# Fitting a nanobody to a bacterial TfoX N-terminal domain

A surface that mixes hydrophobic, polar and charged groups poses a chemical problem: a binder must displace water without leaving buried polar atoms unpaired. The site considered here, on a bacterial TfoX N-terminal domain-containing protein, spreads such a mixture across helices, loops and a strand.

Target sequence: MKPNLKNKYLEKIQGIVFDARPRLSSSSHQLEFKNCFGAVAGYLDNQIFITCGKFGLALRLPPKSLDKLFEQRGVKTLKYFKNGHIKKEYAVIPKYLLEDKIGFKKLIDKSILFAKK

Starting nanobody: QVQLVESGGGLVQAGGSLRLACIASGRTSSLKGMAWFRQAPGKEREFVAAILFVLGRTYYGESVKGRFTISRDNAKNTVYLQMNRLKPEDTAVYFCAATNRATLNFVRTEYYDFWGQGTQVTVSS

Folding the sequences together gives this model.
Amino acid sequence: MKPNLKNKYLEKIQGIVFDARPRLSSSSHQLEFKNCFGAVAGYLDNQIFITCGKFGLALRLPPKSLDKLFEQRGVKTLKYFKNGHIKKEYAVIPKYLLEDKIGFKKLIDKSILFAKK
Amino acid sequence: QVQLVESGGGLVQAGGSLRLACIASGRTSSLKGMAWFRQAPGKEREFVAAILFVLGRTYYGESVKGRFTISRDNAKNTVYLQMNRLKPEDTAVYFCAATNRATLNFVRTEYYDFWGQGTQVTVSS
């Protein structure tokens, strides 16, 4: 993997997670970031909850949260590849929602809880 | 394989300063972060400070915030711990640690794969 591309998505996803949930640094849950289909994915106890790549940033969320989220402007389905399948359980989060720190913290909490199921 | 060597420990009076260095050698290009831990006799290793290389961010344990500063010299594969306004409670063996893991669990010892031998810091009253 080229260092610039890997570092770019890794830097972005780690920054977003830490800014939203800084206490994860002392959590007993295992938090790791790994390559996933040309993107970087974040795992909590080996369960993916977040991913970042060319598509932007996506959260893995339960169906009722996804239904409500897709009513908001700019929320998109996730495809890792342009001609690939839609990844169910994910939503790509537009920039304005990422910048809503209180709202995004609630979304990432739901994603983390869903990964624990 | 990564080797870590600490230096700069010693005896200092309360209120004084010390600067520790940790030099990394071997396969250092894959390191994602480095940290300092300390251990007083009969106690568990305590997180002191960390620097995450990808984020470029620094983090500190509660007992050292505002007094200690962690920094990195990328060209020399060296991490420093500047310790100011030292107290007798800071007396401990200080260990350098490093990880190849892309993780934010940087306060937990189990996420560090490489450790130095430690350097003694003694703060006299």
């Amino acid at each position: 993997m080229k260092p610039n591309l890997k570092n770019k998505y890794l830097e972005k996803i780690q920054g977003i997670v830490f800014d939203a949930r800084p206490r994860l640094s002392s959590s007993s849950h295992q938090l790791e970031f790994k390559n996933c289909f040309g993107a970087v994915a974040g795992y909590l106890d080996n369960q993916i909850f977040i991913t970042c790549g060319k598509f932007g940033l996506a959260l893995r969320l339960p169906p009722k949260s996804l239904d409500k989220l897709f009513e908001q402007r700019g929320v998109k389905t996730l495809k890792y590849f342009k001609n690939g399948h839609i990844k169910k359980e994910y939503a790509v989060i537009p920039k304005y929602l990422l910048e809503d720190k209180i709202g995004f913290k609630k979304l990432i909490d739901k994603s983390i809880l869903f990964a624990k199921k | 394989q990564v080797q870590l060597v600490e230096s700069g420990g010693g005896l200092v009076q309360a209120g004084g300063s010390l600067r520790l260095a940790c030099i990394a050698s071997g396969r250092t290009s894959s390191l994602k972060g480095m940290a300092w831990f300390r251990q007083a006799p009969g106690k568990e290793r305590e997180f002191v400070a960390a620097i995450l290389f990808v984020l470029g961010r620094t983090y500190y344990g509660e007992s050292v915030k505002g007094r200690f500063t962690i920094s990195r010299d990328n060209a020399k594969n060296t991490v420093y711990l500047q310790m100011n306004r030292l107290k007798p409670e800071d007396t401990a063996v200080y260990f350098c640690a490093a990880t190849n893991r892309a993780t934010l669990n940087f306060v937990r010892t189990e996420y560090y794969d490489f450790w130095g031998q430690g350097t003694q810091v003694t703060v006299s009253s």

All structures and binding changes are computational predictions, with nothing measured in the laboratory. Each mutant is made from the current lead, the best design so far. Substitutions always belong to the binder and lie in its complementarity-determining regions (CDRs). Numbering is sequential along each chain and follows no antibody scheme.

1. A102I enlarges a CDR3 alanine whose contacts are unknown, since the starting nanobody cannot be placed reliably on the target. The substitution merits a look because it is predicted to impair binding. The mutant's placement is also uncertain, leaving the loss unexplained.

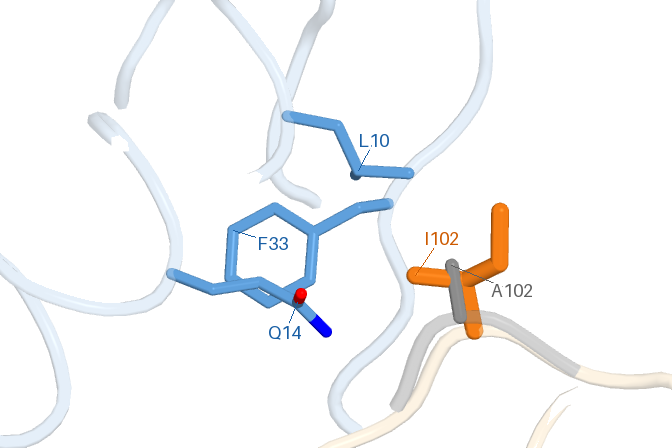
A102I near target L10, Q14 and F33, with the old side chain gray, the new one orange and target residues blue. Here and below, any dashes link polar atoms that lie close in one sampled model; the description keeps to bonds found in a majority of the models.

2. A102L/Y111W enlarges two CDR3 residues with no established partners. Swapped into the current lead, the pair leaves predicted binding about the same and is not kept. L102 nevertheless lies against target L10 and F33, forming a backbone hydrogen bond with the latter, while W111 meets target Q30. Plausible contacts alone do not guarantee a gain.

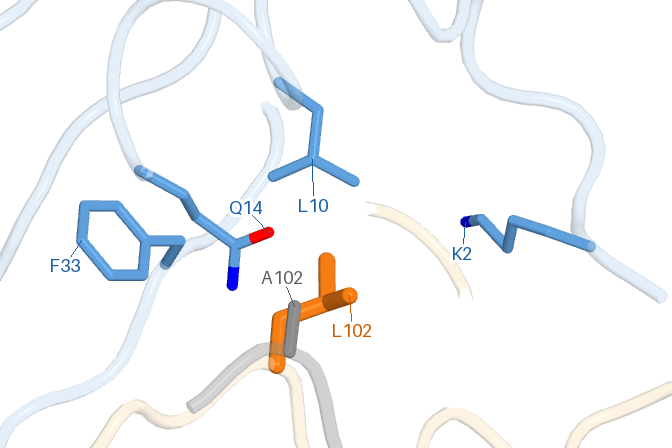
A102L with target K2, L10, Q14 and F33.

3. R57V/N105Y removes a CDR2 charge and adds a CDR3 ring, at positions whose contacts are unresolved. Modelled binding deteriorates relative to the current lead. No dependable complex emerges to show which substitution is responsible.

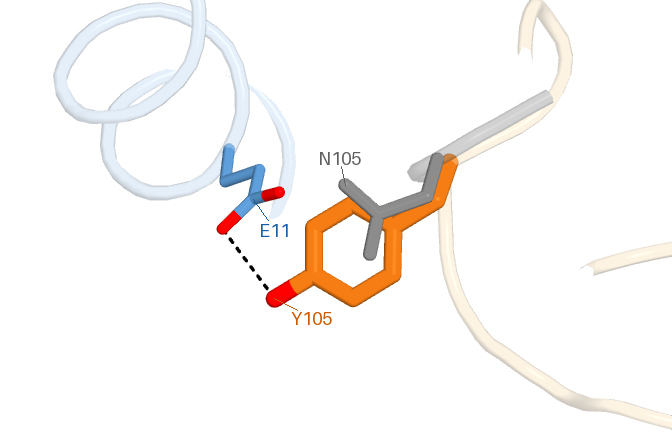
N105Y near target E11, with the earlier binder superimposed on the mutant's pose.

4. V54F/Y111K puts a ring in CDR2 and a positive charge in CDR3, again replacing residues without known partners. Against the current lead, this mutant loses on predicted affinity. Its position on the target is too uncertain to suggest a cause.

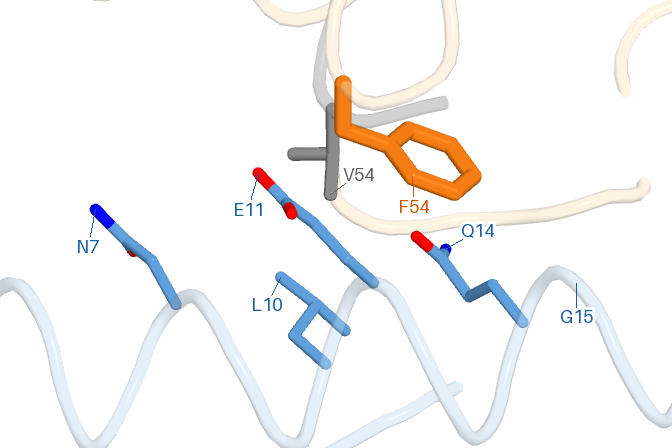
V54F among target N7, L10, E11, Q14 and G15.

5. F106L exchanges a CDR3 ring of undetermined contacts for a smaller aliphatic group. With leucine in place, computed binding falls. The complex remains poorly defined.

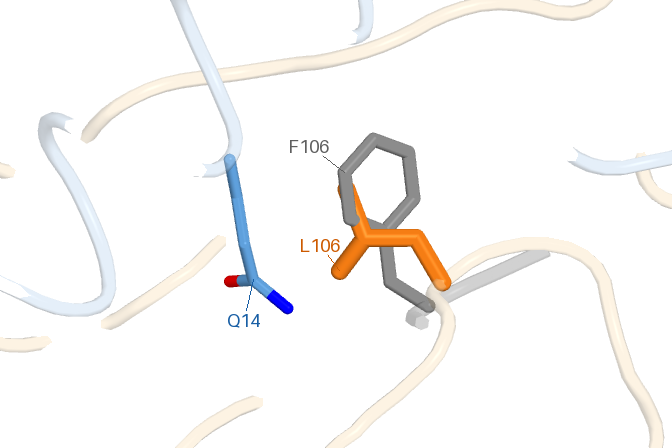
F106L near target Q14, with the earlier binder superimposed on the mutant's pose.

6. F106I replaces the same ring with a beta-branched side chain. The mutant is instructive because it too is expected to impair binding. Although no reliable structure results, the two losses suggest that position 106 benefits from phenylalanine's size or flat face.

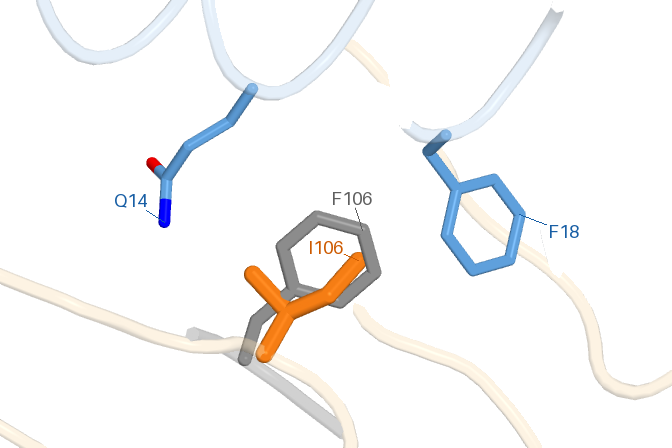
F106I near target Q14 and F18, with the earlier binder overlaid on the mutant's pose.

7. N105R replaces a short CDR3 amide, its partners still unknown, with a long cation. Introduced into the current lead, it weakens predicted binding. No trustworthy contacts explain why, and the starting nanobody remains the current lead.

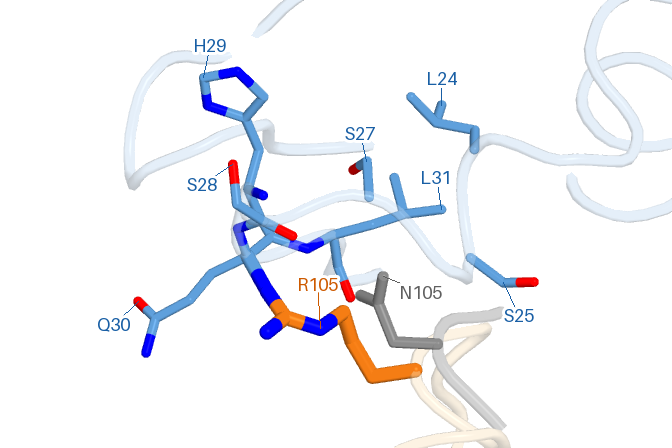
N105R beside target L24, S25, S27, H29 and L31.

8. L55I/N105Q moves a branch point in CDR2 and lengthens the CDR3 amide by one methylene; neither original residue has defined contacts. Predicted binding improves greatly, and this mutant becomes the current lead. I55 rests on target E11, Q14, G15 and F18, along a helix. Q105 hydrogen-bonds to the backbone of target L24, S27, H29 and L31 and fits against S25, Q30 and L31. Glutamine plausibly combines reach with donor and acceptor groups in a way that asparagine, arginine and tyrosine cannot, although neither substitution can be credited separately.

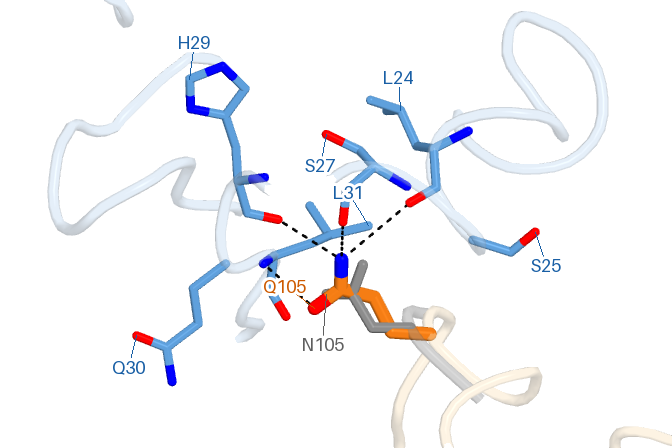
N105Q with target L24, S25, S27, H29, Q30 and L31.

9. L52R/V54T alters two CDR2 residues: L52 touches target F18, and V54 touches target L10 and E11. Against the current lead, the mutant loses heavily on predicted affinity. It can no longer be placed reliably. A charge and a hydroxyl probably suit this close packing poorly, but their separate costs are unknown.

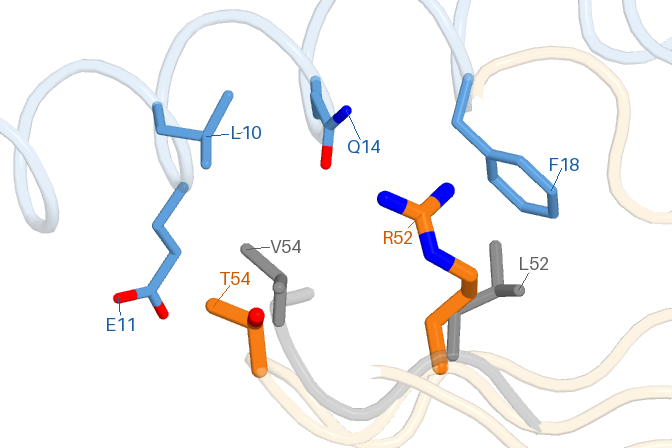
L52R/V54T overlaid on the earlier design's pose, near target L10, E11, Q14 and F18.

10. K32Y replaces a CDR1 lysine that makes no consistent target contact. With tyrosine in place, computed binding rises sharply, and the substitution is kept. Y32 hydrogen-bonds to the backbone of target P3 and leans on L5. Elsewhere, binder V54 reaches target Q14, and the backbones of binder N100 and A102 gain hydrogen bonds to target K2 and F33, respectively. The ring and hydroxyl appear to secure the target's N-terminal loop, helping the neighboring binder loops settle.

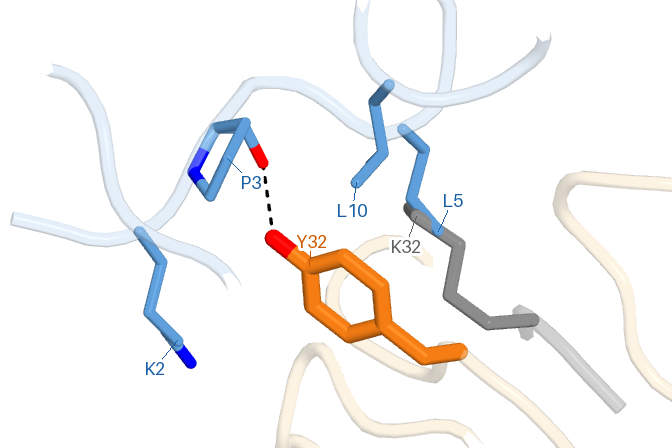
K32Y with target K2, P3, L5 and L10.

11. L104R changes a CDR3 leucine nestled among target Q14, V17, F18, L31 and F33. It deserves attention because it is predicted to impair binding severely. No well-defined complex remains, probably because this largely hydrophobic pocket cannot compensate for stripping water from arginine's charge.

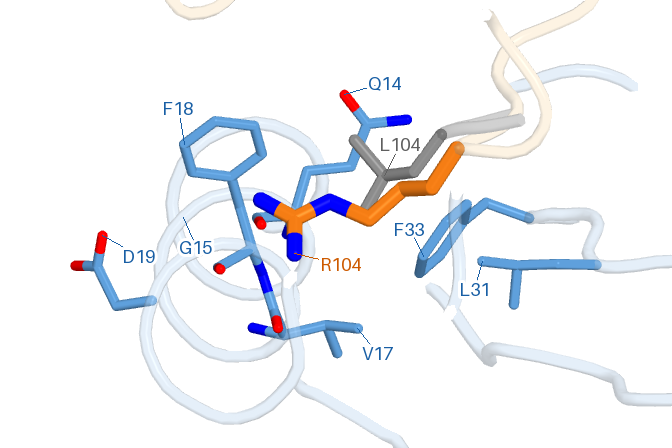
L104R overlaid on the earlier design's pose, among target Q14, V17, F18, L31 and F33.

12. L52D puts a carboxylate where leucine meets target F18. Swapped into the current lead, it weakens modelled binding. D52 only grazes target Q14. New contacts form with target L10, Q14 and S28, but binder Y32 and N100 release the N-terminal loop. As with the arginine-bearing mutant, the likely lesson is that target F18 prefers a nonpolar neighbor here.

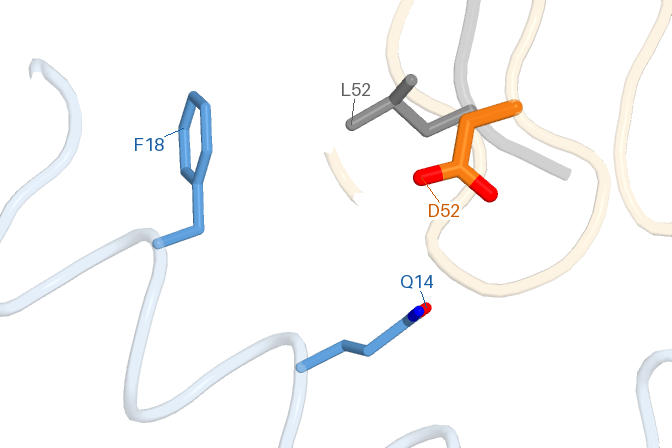
L52D with target Q14 and F18.

13. Y32G/V54N removes the ring that engages target P3 and L5, and replaces the valine lying on target L10, E11 and Q14. Predicted binding deteriorates markedly. G32 scarcely reaches target L5, N54 hydrogen-bonds to target Q14, and binder Y59 meets target P22, while binder N100 and A102 lose their hydrogen bonds. The new contacts seem a poor exchange for the lost packing, though the cost cannot be divided between the substitutions.

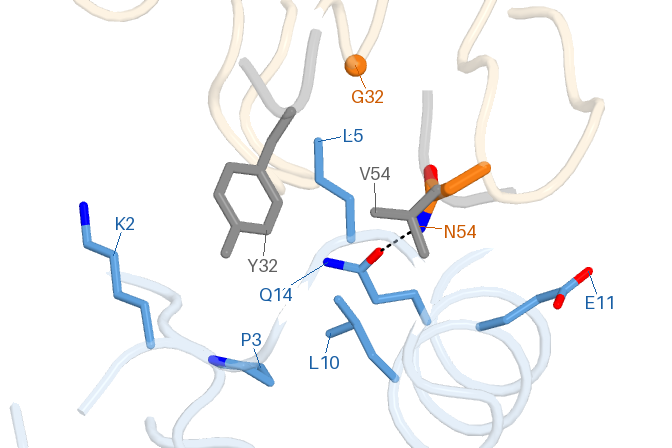
Y32G/V54N with target K2, P3, L5, L10, E11 and Q14.

14. Y111V shrinks a CDR3 residue that only brushes target H29 and Q30. Against the current lead, this mutant wins on predicted affinity and takes its place. V111 has no persistent target contact, but binder R108 now rests against target S28. The contacts do not fully explain the gain, which may reflect a change in how CDR3 sits.

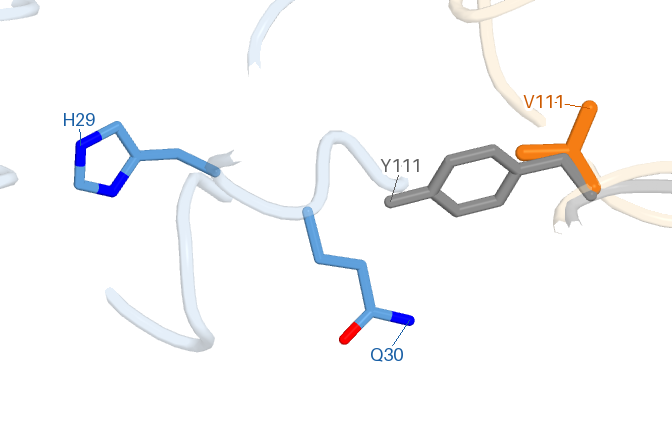
Y111V near target H29 and Q30.

15. S29D adds a charge at a CDR1 serine that lightly touches target L5. With aspartate in place, computed binding stays about level, and serine is retained. D29 makes the same glancing contact, so its charge probably remains in water.

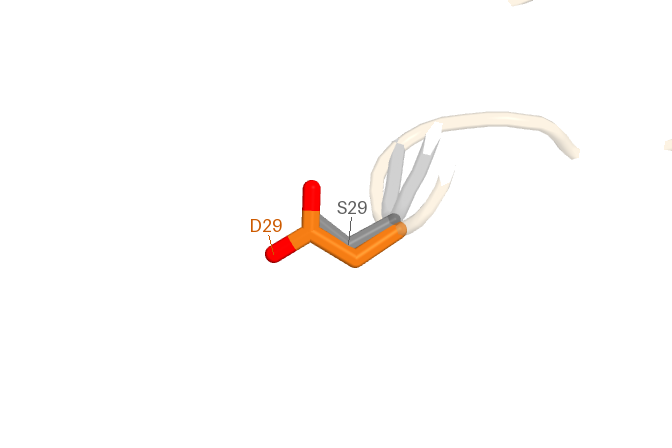
S29D, with no target residue near enough to be drawn.

16. T103R replaces a CDR3 threonine that hydrogen-bonds to the backbone of target L31. The case is informative because predicted binding suffers greatly. R103 forms a salt bridge with target E32, and contacts appear at target L10 and S25. However, the L31 bond disappears, binder Q105 loses target L24 and S25, and binder V54 loses target Q14. An ion pair apparently cannot replace a closely fitted hydrogen-bond network.

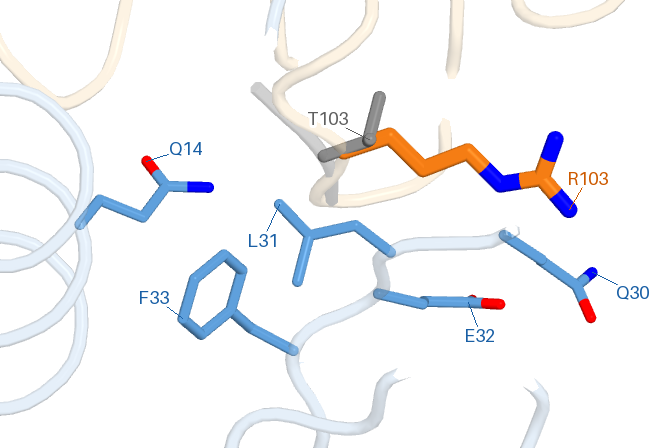
T103R with target Q14, Q30, L31, E32 and F33.

17. T103V/F106Q changes that same threonine and the ring lying on target F18 and S25. Introduced into the current lead, the pair strongly impairs modelled binding. Neither new residue keeps a stable target contact, and binder V54 and Q105 suffer the same losses as with T103R. Valine preserves threonine's shape but lacks its hydroxyl, while glutamine lacks an aromatic face; either loss could matter.

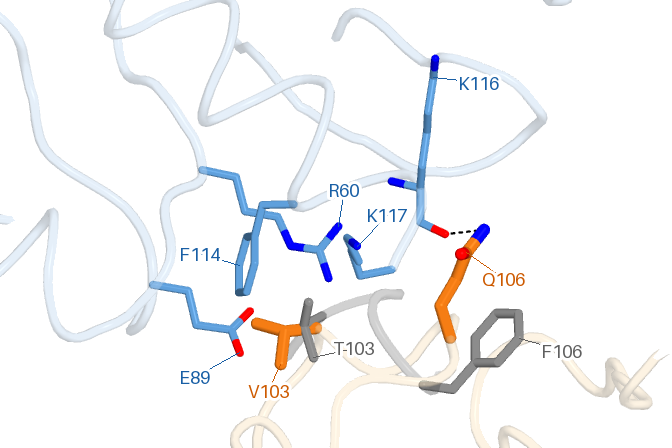
T103V/F106Q with target R60, E89, F114, K116 and K117, the earlier binder superimposed on the mutant's pose.

18. S29A/A102P alters the serine near target L5 and the alanine that touches target F33 and pairs with its backbone. Predicted binding deteriorates relative to the current lead. A29 has no lasting contact. P102 meets target L5 and L10 and makes a backbone hydrogen bond to target Q14, but the F33 pairing is gone. Binder Y32 trades its bond with target P3 for one with Q14, and binder V54 loses packing. Proline's missing backbone NH is a plausible cause, although its effect is not isolated.

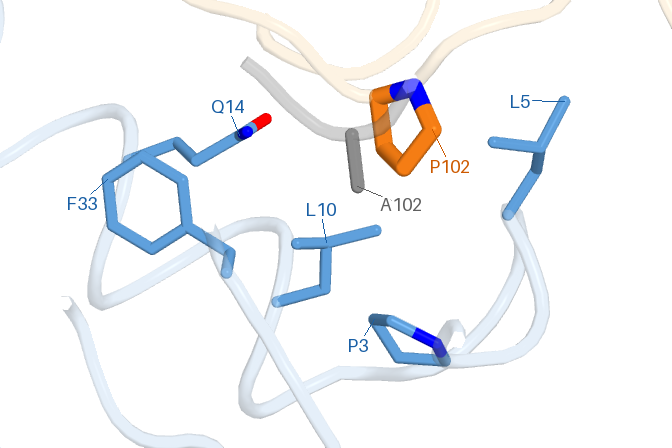
A102P with target P3, L5, L10, Q14 and F33.

The best design overall is mutant 14, which carries K32Y/L55I/N105Q/Y111V. Its interface is confidently modelled, and it is predicted to bind far better than the starting nanobody.

Final sequence: QVQLVESGGGLVQAGGSLRLACIASGRTSSLYGMAWFRQAPGKEREFVAAILFVIGRTYYGESVKGRFTISRDNAKNTVYLQMNRLKPEDTAVYFCAATNRATLQFVRTEVYDFWGQGTQVTVSS

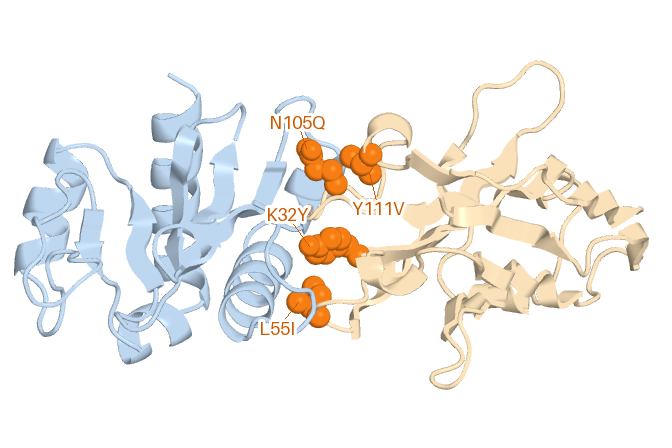
The final complex, with the target pale blue, the binder pale orange and the K32Y, L55I, N105Q and Y111V side chains as orange spheres.

For this target, the predictions favor hydrophobic packing bordered by hydrogen bonds to the target's backbone. Binder L104 fills the pocket between helix and strand, aliphatic L52, V54 and I55 cover the helix, and aromatic F106 lies against target F18 and S25. Alongside them, binder R57 forms a salt bridge with target D19.

The favored backbone partners are tyrosine at binder position 32 for the N-terminal loop, glutamine at 105 for the stretch from target L24 to L31, and threonine at 103 with an available backbone NH at 102 for the strand. At the rim, valine is preferred to tyrosine at 111, and position 29 tolerates aspartate. The predictions discourage charges at 52 and 104, arginine at 103 or 105, and loss of the ring at 106. On the weaker evidence of paired substitutions, they also discourage polar residues at 54 and proline at 102.